# Side-chain swaps in a minibinder against 2-hydroxychromene-2-carboxylate isomerase

The starting design was a 72-residue, three-helix minibinder that lay across helices and loops of its target, 2-hydroxychromene-2-carboxylate isomerase from Alphaproteobacteria. However plausible, the structures and binding effects described here were computed, not measured.

Target sequence: MKLELFFDCSSPWSYLAFEQAPSVAAELGLDLVYRPVLVGGVFNAVNRSVYDMRENVPSKMAWVAKDLSDWSRATGLAIRFPPPVFPVNSAKAMRACLLLEERGALVAFARAACEAYWARGEDISQEAVLAALCRSIGVDPDTVLPQLGSELWRIRLRANVEELIGRGGFGVPTFFLERDDIYFGVDRLPMIREAVGRARSSGDIR

Starting binder sequence: GDDDIDADELFALARRSKDAEVKRILSGQWDAYMAFLNVDGESEEDDKEWKRIQKTFQKLMRQLRRAIKALQ

The two are predicted to dock like this:
């Protein structure tokens, strides 16, 4: 049974998903598949007028800060919101994730990038930072960084964004259980656990 | 940067505040974050745009620190 995770390192809830999803997938025997996207690409395609309807909602900003503080305390995961460089352009980091997938290094790199940004406040838009992250996971940055401007990785990243949108996604983190059983947010992992339990029990209706 | 209130405590104080200036600053930060989420970051123009938004957010963080400190 496959569980896909669409993510962007510029999202702190994607960082929370990286911390929590592997143990849930291991518990349930799921094949956890990681799908890099740029959340800005998703929002440009699907989001247009919500801001007008919710003008002057200072409670939203305060809620985000509280929510991340609560998650940090509950999980022990260090999250400093906002980081000194906020928001961050994660495009190069996400293209590096795609490149490193072929080497089995996507998860290690994405986790390192999220930790660097959310826990330590390092600017993951900078090639010097990305080079250090490559080295920290045993990858030669000279085999990665020169390729990040390549049309190949831009096209593949855009294709993941388009796929997420076409399957009903509107943000990150987004999970799909099997084909199209969509779950938005790290707080949906208990619902994924319940859905897997139900699917495994449904065979008795025969 | 030069304030002694860490970001977690700062937002906790801001969330409880009924001060109109604090609410205005939080609303401006929300607007900046939403504007950023509409930048996909793949072009040189997008890179310039997220840097402009980043500077706006940082300025609002400094304003928030000052506004909260003034209420204490």
């Amino acid at each position: 049974m496959k569980l896909e995770l669409f993510f962007d390192c510029s999202s702190p809830w994607s960082y929370l998903a990286f911390e929590q999803a592997p143990s849930v997938a291991a518990e349930l025997g799921l094949d956890l598949v990681y799908r890099p996207v740029l959340v800005g690409g998703v929002f440009n395609a699907v989001n247009r007028s919500v801001y007008d309807m919710r003008e002057n909602v200072p409670s939203k900003m305060a809620w985000v800060a509280k929510d991340l503080s609560d998650w940090s305390r509950a999980t022990g995961l260090a999250i400093r919101f906002p980081p000194p460089v906020f928001p961050v352009n994660s495009a190069k980091a996400m293209r590096a994730c795609l490149l490193l997938e072929e080497r089995g290094a996507l998860v290690a790199f994405a986790r390192a990038a999220c930790e660097a940004y959310w826990a330590r406040g390092e600017d993951i838009s900078q090639e010097a930072v990305l080079a250090a992250l490559c080295r920290s996971i045993g990858v030669d940055p000279d085999t990665v960084l020169p390729q990040l401007g390549s049309e190949l990785w831009r096209i593949r990243l855009r294709a993941n964004v388009e796929e997420l949108i076409g399957r009903g996604g509107f943000g990150v983190p987004t999970f799909f259980l099997e084909r199209d059983d969509i779950y938005f947010g790290v707080d949906r992992l208990p619902m994924i656990r319940e859905a897997v339990g139900r699917a495994r029990s449904s065979g008795d209706i025969r | 940067g030069d304030d002694d209130i860490d970001a977690d405590e700062l937002f906790a104080l801001a969330r409880r505040s009924k001060d109109a200036e604090v609410k205005r600053i939080l609303s401006g930060q929300w607007d900046a974050y939403m504007a950023f989420l509409n930048v996909d970051g793949e072009s040189e123009e997008d890179d310039k745009e997220w840097k402009r938004i980043q500077k706006t957010f940082q300025k609002l963080m400094r304003q928030l620190r000052r506004a909260i400190k003034a209420l204490q």

Binder helix 1 rested against target Ala62, Ala65 and Lys66. In helix 2, Leu26, Gln29 and Trp30 gathered around target Met61, while Tyr33 and Phe36 met the target's Phe86–Val88 stretch. The following loop placed Glu42 beside target Leu38 and Arg154. Helix 3 followed the target's Pro82–Asn89 loop, with binder Phe57 also reaching target Met61.

Each mutant was built on and compared with the running best, initially this design. All swaps refer to binder positions.

## 1. A7N+D40E

The A7N+D40E mutant was predicted to bind more strongly than the starting design and became the running best. In helix 1, Ala7 had only grazed target Phe81 and Pro82, whereas Asn7 hydrogen-bonded to both backbones and rested against Phe81. In the loop, the longer Glu40 settled against target Gly41, which Asp40 had merely brushed. Binder Asp8 also gained a hydrogen bond to target Ser69. An amide suits exposed backbone, but neither swap could be credited separately.

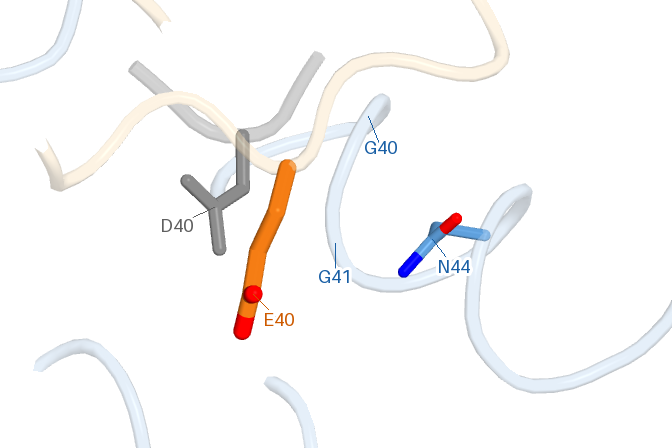
D40E beside target Gly40, Gly41 and Asn44, with the old side chain in gray, the new one in orange and target residues in blue. Dashes in these pictures mark polar contacts in a single prediction; some don't hold up in repeat predictions, and the text doesn't count them.

## 2. F36W

For F36W, predicted affinity was flat, and the running best stood. Phe36 in helix 2 had lain against target Pro87; the larger indole kept that contact and reached target Ser10 and Val39. Binder Leu37 and Trp50 also gained contacts, yet the broader packing brought no evident benefit.

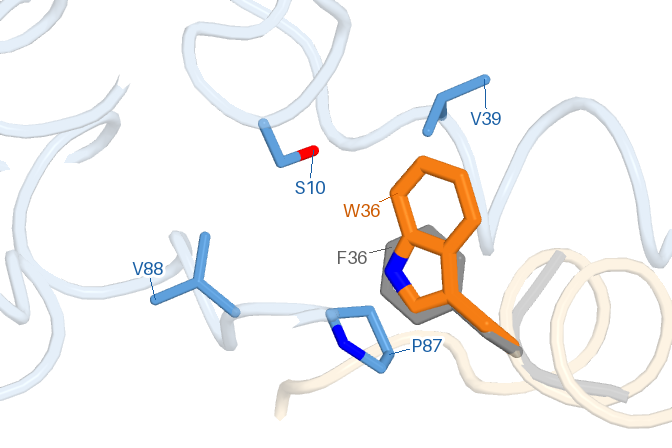
F36W with target Ser10, Val39, Pro87 and Val88.

## 3. L26A+G41V

The L26A+G41V mutant was dropped, as its modelled binding was weaker. Leu26 in helix 2 had covered target Pro58 and Met61, which alanine scarcely reached. Val41 in the loop gained packing against target Ala91, but binder Phe11, Arg15 and Glu42 lost contact with target Met61, Lys66 and Leu38, respectively. The cost may have come from shortening residue 26, removing a flexible glycine, or both.

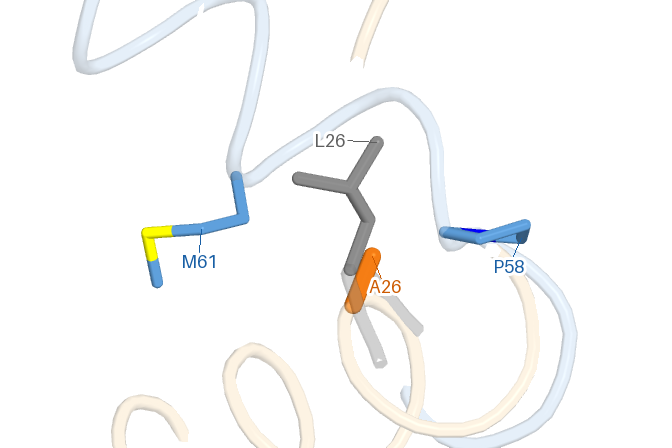
L26A with target Pro58 and Met61.

## 4. Q29A

When Q29A was introduced, computed binding stayed about the same, and the swap was not kept. Alanine touched target Met61 from helix 2 as glutamine had, suggesting that the amide contributed little.

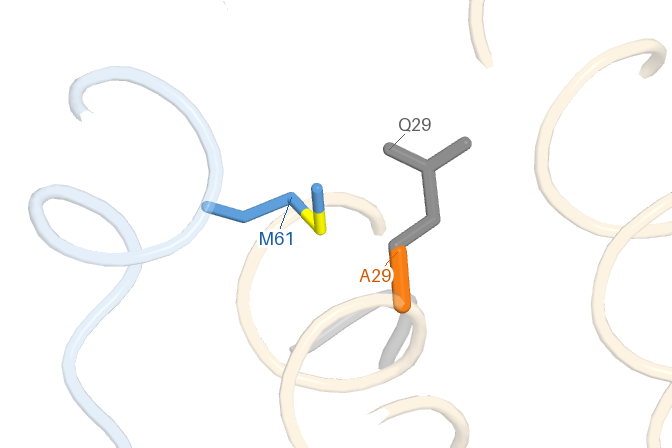
Q29A beside target Met61.

## 5. F57R

The F57R mutant was expected to bind far more weakly than the running best and was discarded. Phe57 in helix 3 had bridged target Met61, Pro82 and Phe86. With arginine, the binder could not be placed reliably, so its new contacts were unknown. Putting a charge into this nonpolar cluster probably disrupted a central part of the interface.

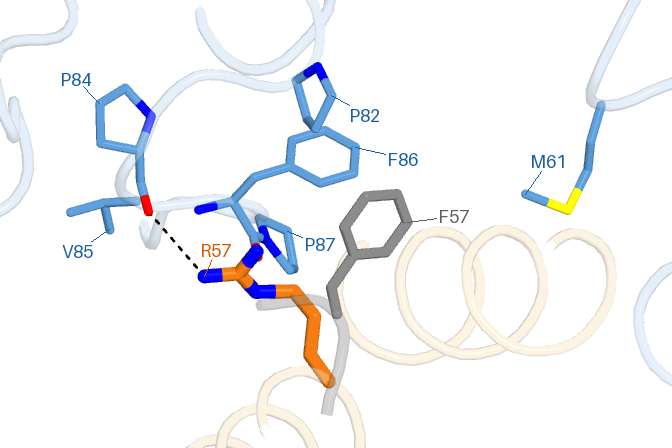
F57R with target Met61, Pro82 and Pro84 through Pro87.

## 6. D8K

Predicted affinity registered no real change for D8K, so Asp8 stayed. On helix 1, lysine exchanged the aspartate's hydrogen bond to target Ser69 for simple packing against the same residue. Neither that bond nor the sign of the charge appeared to matter much.

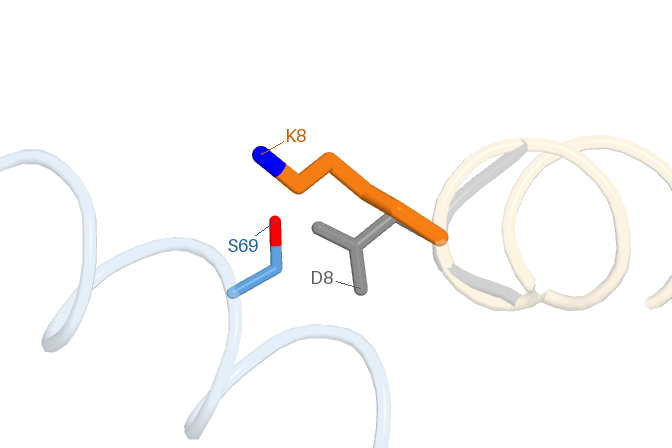
D8K beside target Ser69.

## 7. L26Q+E42D

The L26Q+E42D mutant brought neither gain nor loss in modelled binding and was set aside. Gln26 retained leucine's contact with target Pro58, although both it and binder Phe11 lost target Met61. In the loop, Glu42 had touched target Leu38 and formed salt bridges with Arg95 and Arg154. Asp42 paired with target Arg95 and Arg158 instead, keeping a backbone hydrogen bond to Arg154. Unless the swaps offset each other, position 26 tolerated a neutral side chain of roughly leucine's size.

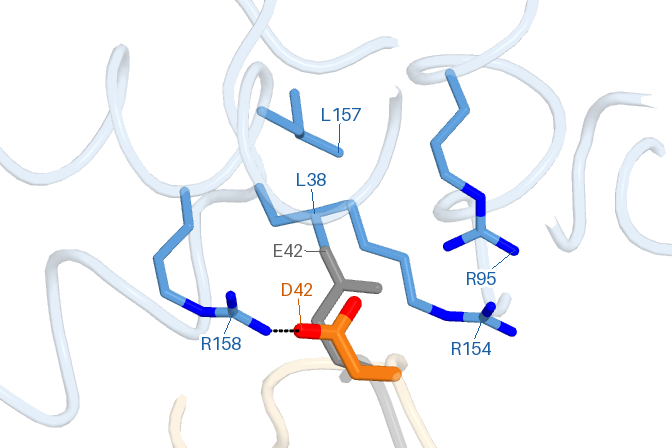
E42D with target Leu38, Arg95, Arg154, Leu157 and Arg158.

## 8. D31N

With D31N introduced, predicted binding improved, and the swap was carried forward. Asp31 in helix 2 had made no lasting target contact, and Asn31 only brushed target Arg54 and Glu55. Such light contacts did not explain the gain, although removing a negative charge near target Glu55 may have relieved repulsion.

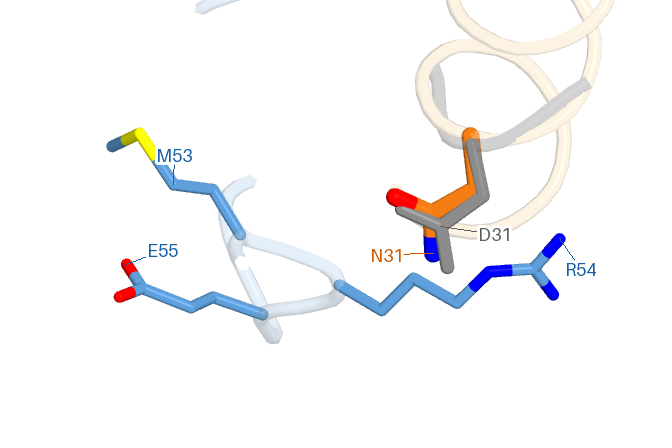
D31N with target Met53, Arg54 and Glu55.

## 9. W30F+E42D

The W30F+E42D mutant was predicted to bind on par with the running best and was not adopted. Phe30 in helix 2 lay against target Lys60 and Met61 as tryptophan had, so a smaller ring seemed adequate. Asp42 kept the salt bridges to target Arg95 and Arg154 but lost Leu38. Elsewhere, binder Asn7 and Ser27 lost hydrogen bonds, while Phe36, Leu37 and Trp50 gained contacts.

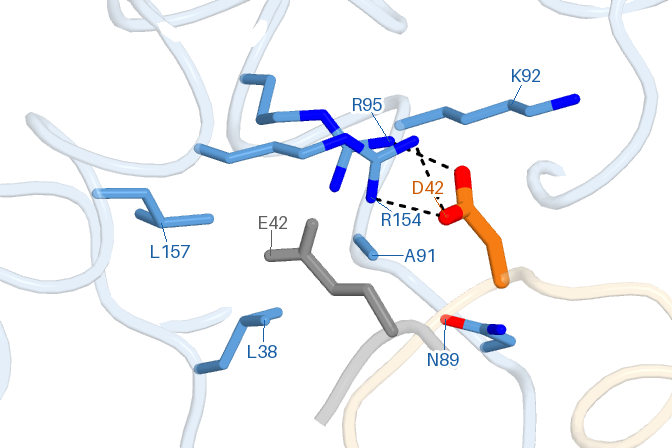
E42D among target residues including Leu38, Lys92, Arg95 and Arg154.

## 10. R15Y+A35V

For R15Y+A35V, computed affinity went down, and both swaps were rejected. Arg15 in helix 1 had lain along target Ala62 and Lys66, whereas tyrosine retained only Ala62. In helix 2, Val35 lost alanine's faint contact with target Tyr51. Binder Asn7 also lost its hydrogen bond to the target Pro82 backbone. A poorer seating of helix 1 was one possible cause, but the swaps were not tested apart.

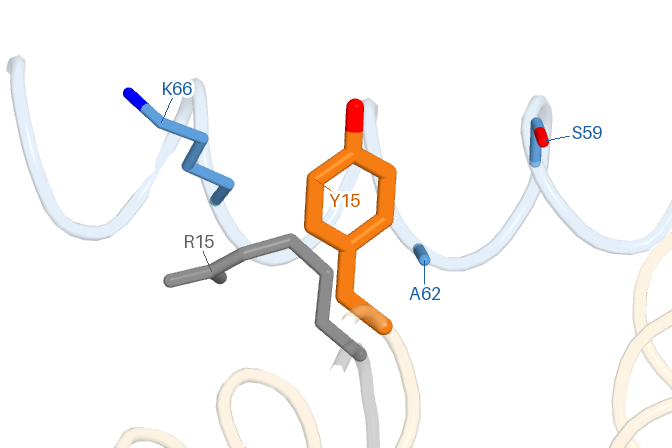
R15Y with target Ser59, Ala62 and Lys66.

## 11. E42A

The E42A mutant was neither better nor worse in predicted binding, and Glu42 remained. Alanine gave up the packing against target Leu38 and the salt bridges to Arg95 and Arg154, leaving only glancing contacts. These ion pairs apparently added little net stability, perhaps because their attraction barely repaid the cost of displacing water.

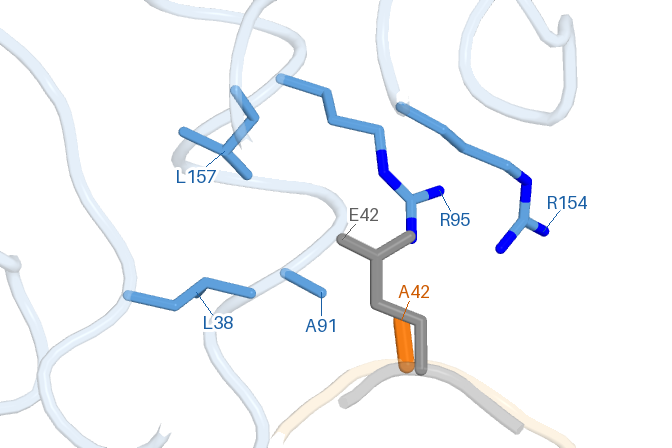
E42A with target Leu38, Ala91, Arg95, Arg154 and Leu157.

## 12. L26K

When L26K was introduced, modelled binding weakened greatly, so leucine was retained. Lys26 still touched target Pro58 but no longer Met61, while binder Phe11 lost target Met61 and binder Lys23 lost target Pro58. The glutamine in mutant 7 had been accompanied by the same losses at target Met61 without a penalty. A positive charge beside this nonpolar patch was therefore the likelier cause.

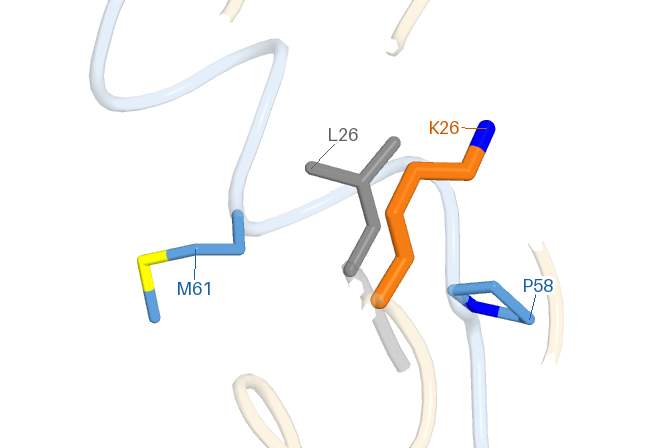
L26K with target Pro58 and Met61.

## 13. S27Y

The S27Y mutant was expected to bind more weakly than the running best and was not kept. Ser27 in helix 2 had hydrogen-bonded to target Asn56 and the Val57 backbone. Tyrosine replaced these bonds with packing against target Val57 and Pro58. A small hydroxyl close to the helix probably suited this polar edge better than a bulky ring.

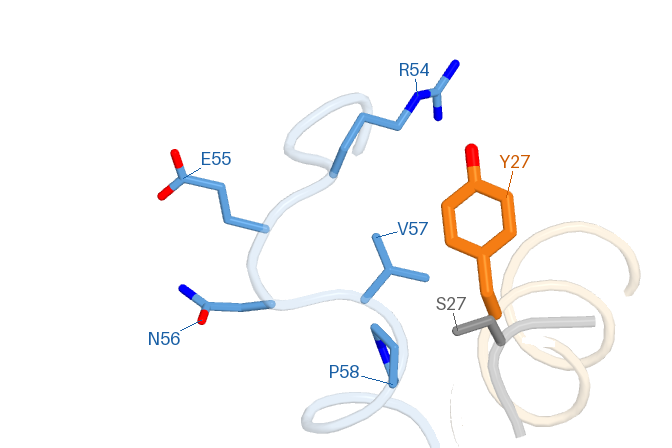
S27Y alongside target Arg54 through Pro58.

## 14. D8P

Predicted affinity held level for D8P, leaving the running best unchanged. Proline lost the hydrogen bond to target Ser69 and only skimmed that residue, which again suggested that the bond was dispensable. Its place near the start of helix 1 may explain why proline was tolerated.

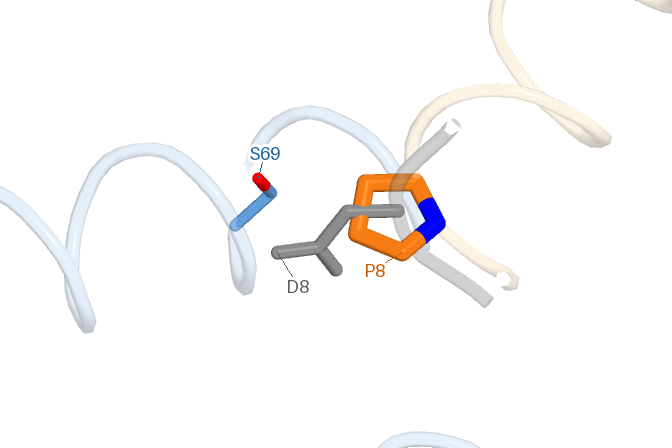
D8P beside target Ser69.

## 15. W50Q

The W50Q mutant was kept, with far stronger predicted binding. Trp50 in helix 3 had leaned on target Asn89, whereas glutamine hydrogen-bonded to it. Binder Asn31 gained packing against target Met53 and a hydrogen bond to its backbone, and target Pro87 gained binder Tyr33 as a partner while losing binder Ile53. Removing the bulky indole may have let the binder settle more favorably, so the new bond to Asn89 was not necessarily the cause.

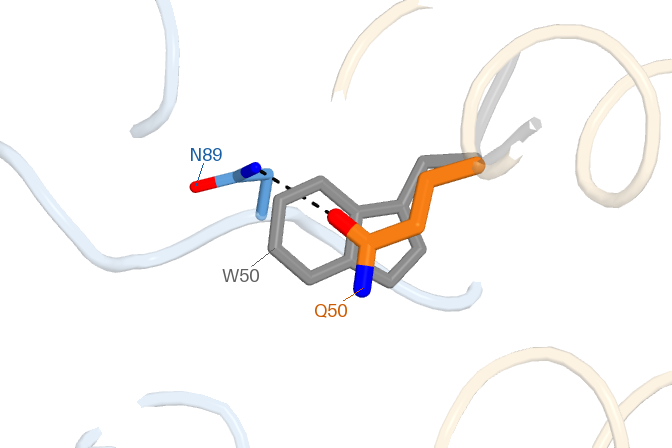
W50Q beside target Asn89.

## 16. E42Q+Q50I

With E42Q+Q50I introduced, computed binding improved, and this mutant became the running best. Gln42 lost glutamate's salt bridges but kept target Leu38, lay against target Arg154, and hydrogen-bonded to Arg95 and the Arg154 backbone. Ile50 traded glutamine's hydrogen bond to target Asn89 for packing, while binder Asp47 gained a hydrogen bond to that residue. Neither swap was isolated, but the result was consistent with size mattering more than polarity at position 50.

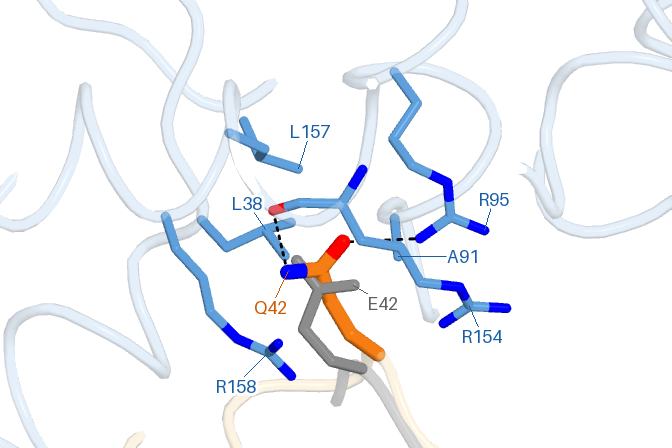
E42Q among target residues including Leu38, Arg95, Arg154 and Arg158.

## The best design and what the target favored

Mutant 16 was the best overall, carrying A7N+D31N+D40E+E42Q+W50I relative to the start. It was predicted to bind far more strongly than the starting design, through a confidently modelled interface.

Final binder sequence: GDDDIDNDELFALARRSKDAEVKRILSGQWNAYMAFLNVEGQSEEDDKEIKRIQKTFQKLMRQLRRAIKALQ

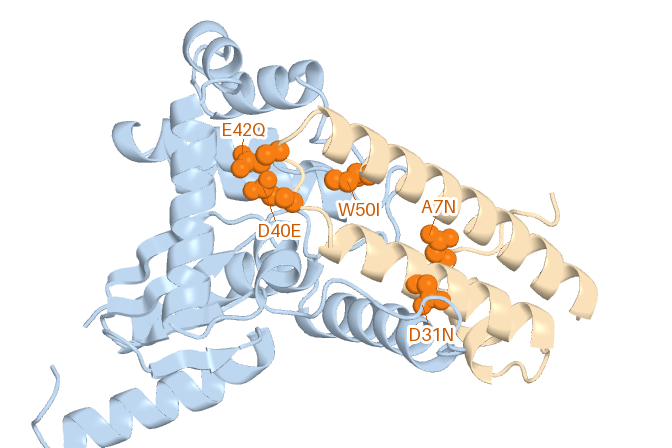
The final complex, with the target in pale blue, the binder in pale orange and side chains that differ from the start as orange spheres.

The predictions favored an uncharged core over target Pro58, Met61, Pro82 and Phe86. On the binder, this meant phenylalanine at 57, leucine or possibly a neutral residue of similar size at 26, and an aromatic ring at 30, where tryptophan and phenylalanine both appeared to serve. Around that core, they favored small polar side chains able to reach target backbone, namely Ser27 and Asn31, and something smaller than tryptophan at 50, facing target Asn89. Binder Asn7, Arg15, Glu40 and Gln42 were supported only by paired swaps, while positions 8 and 29 accepted the changes tried.

The clearest things to avoid were a positive charge at binder position 26 or 57 and a bulky ring at 27 or 50. Neither a larger ring at 36 nor salt bridges from 42 offered a predicted advantage.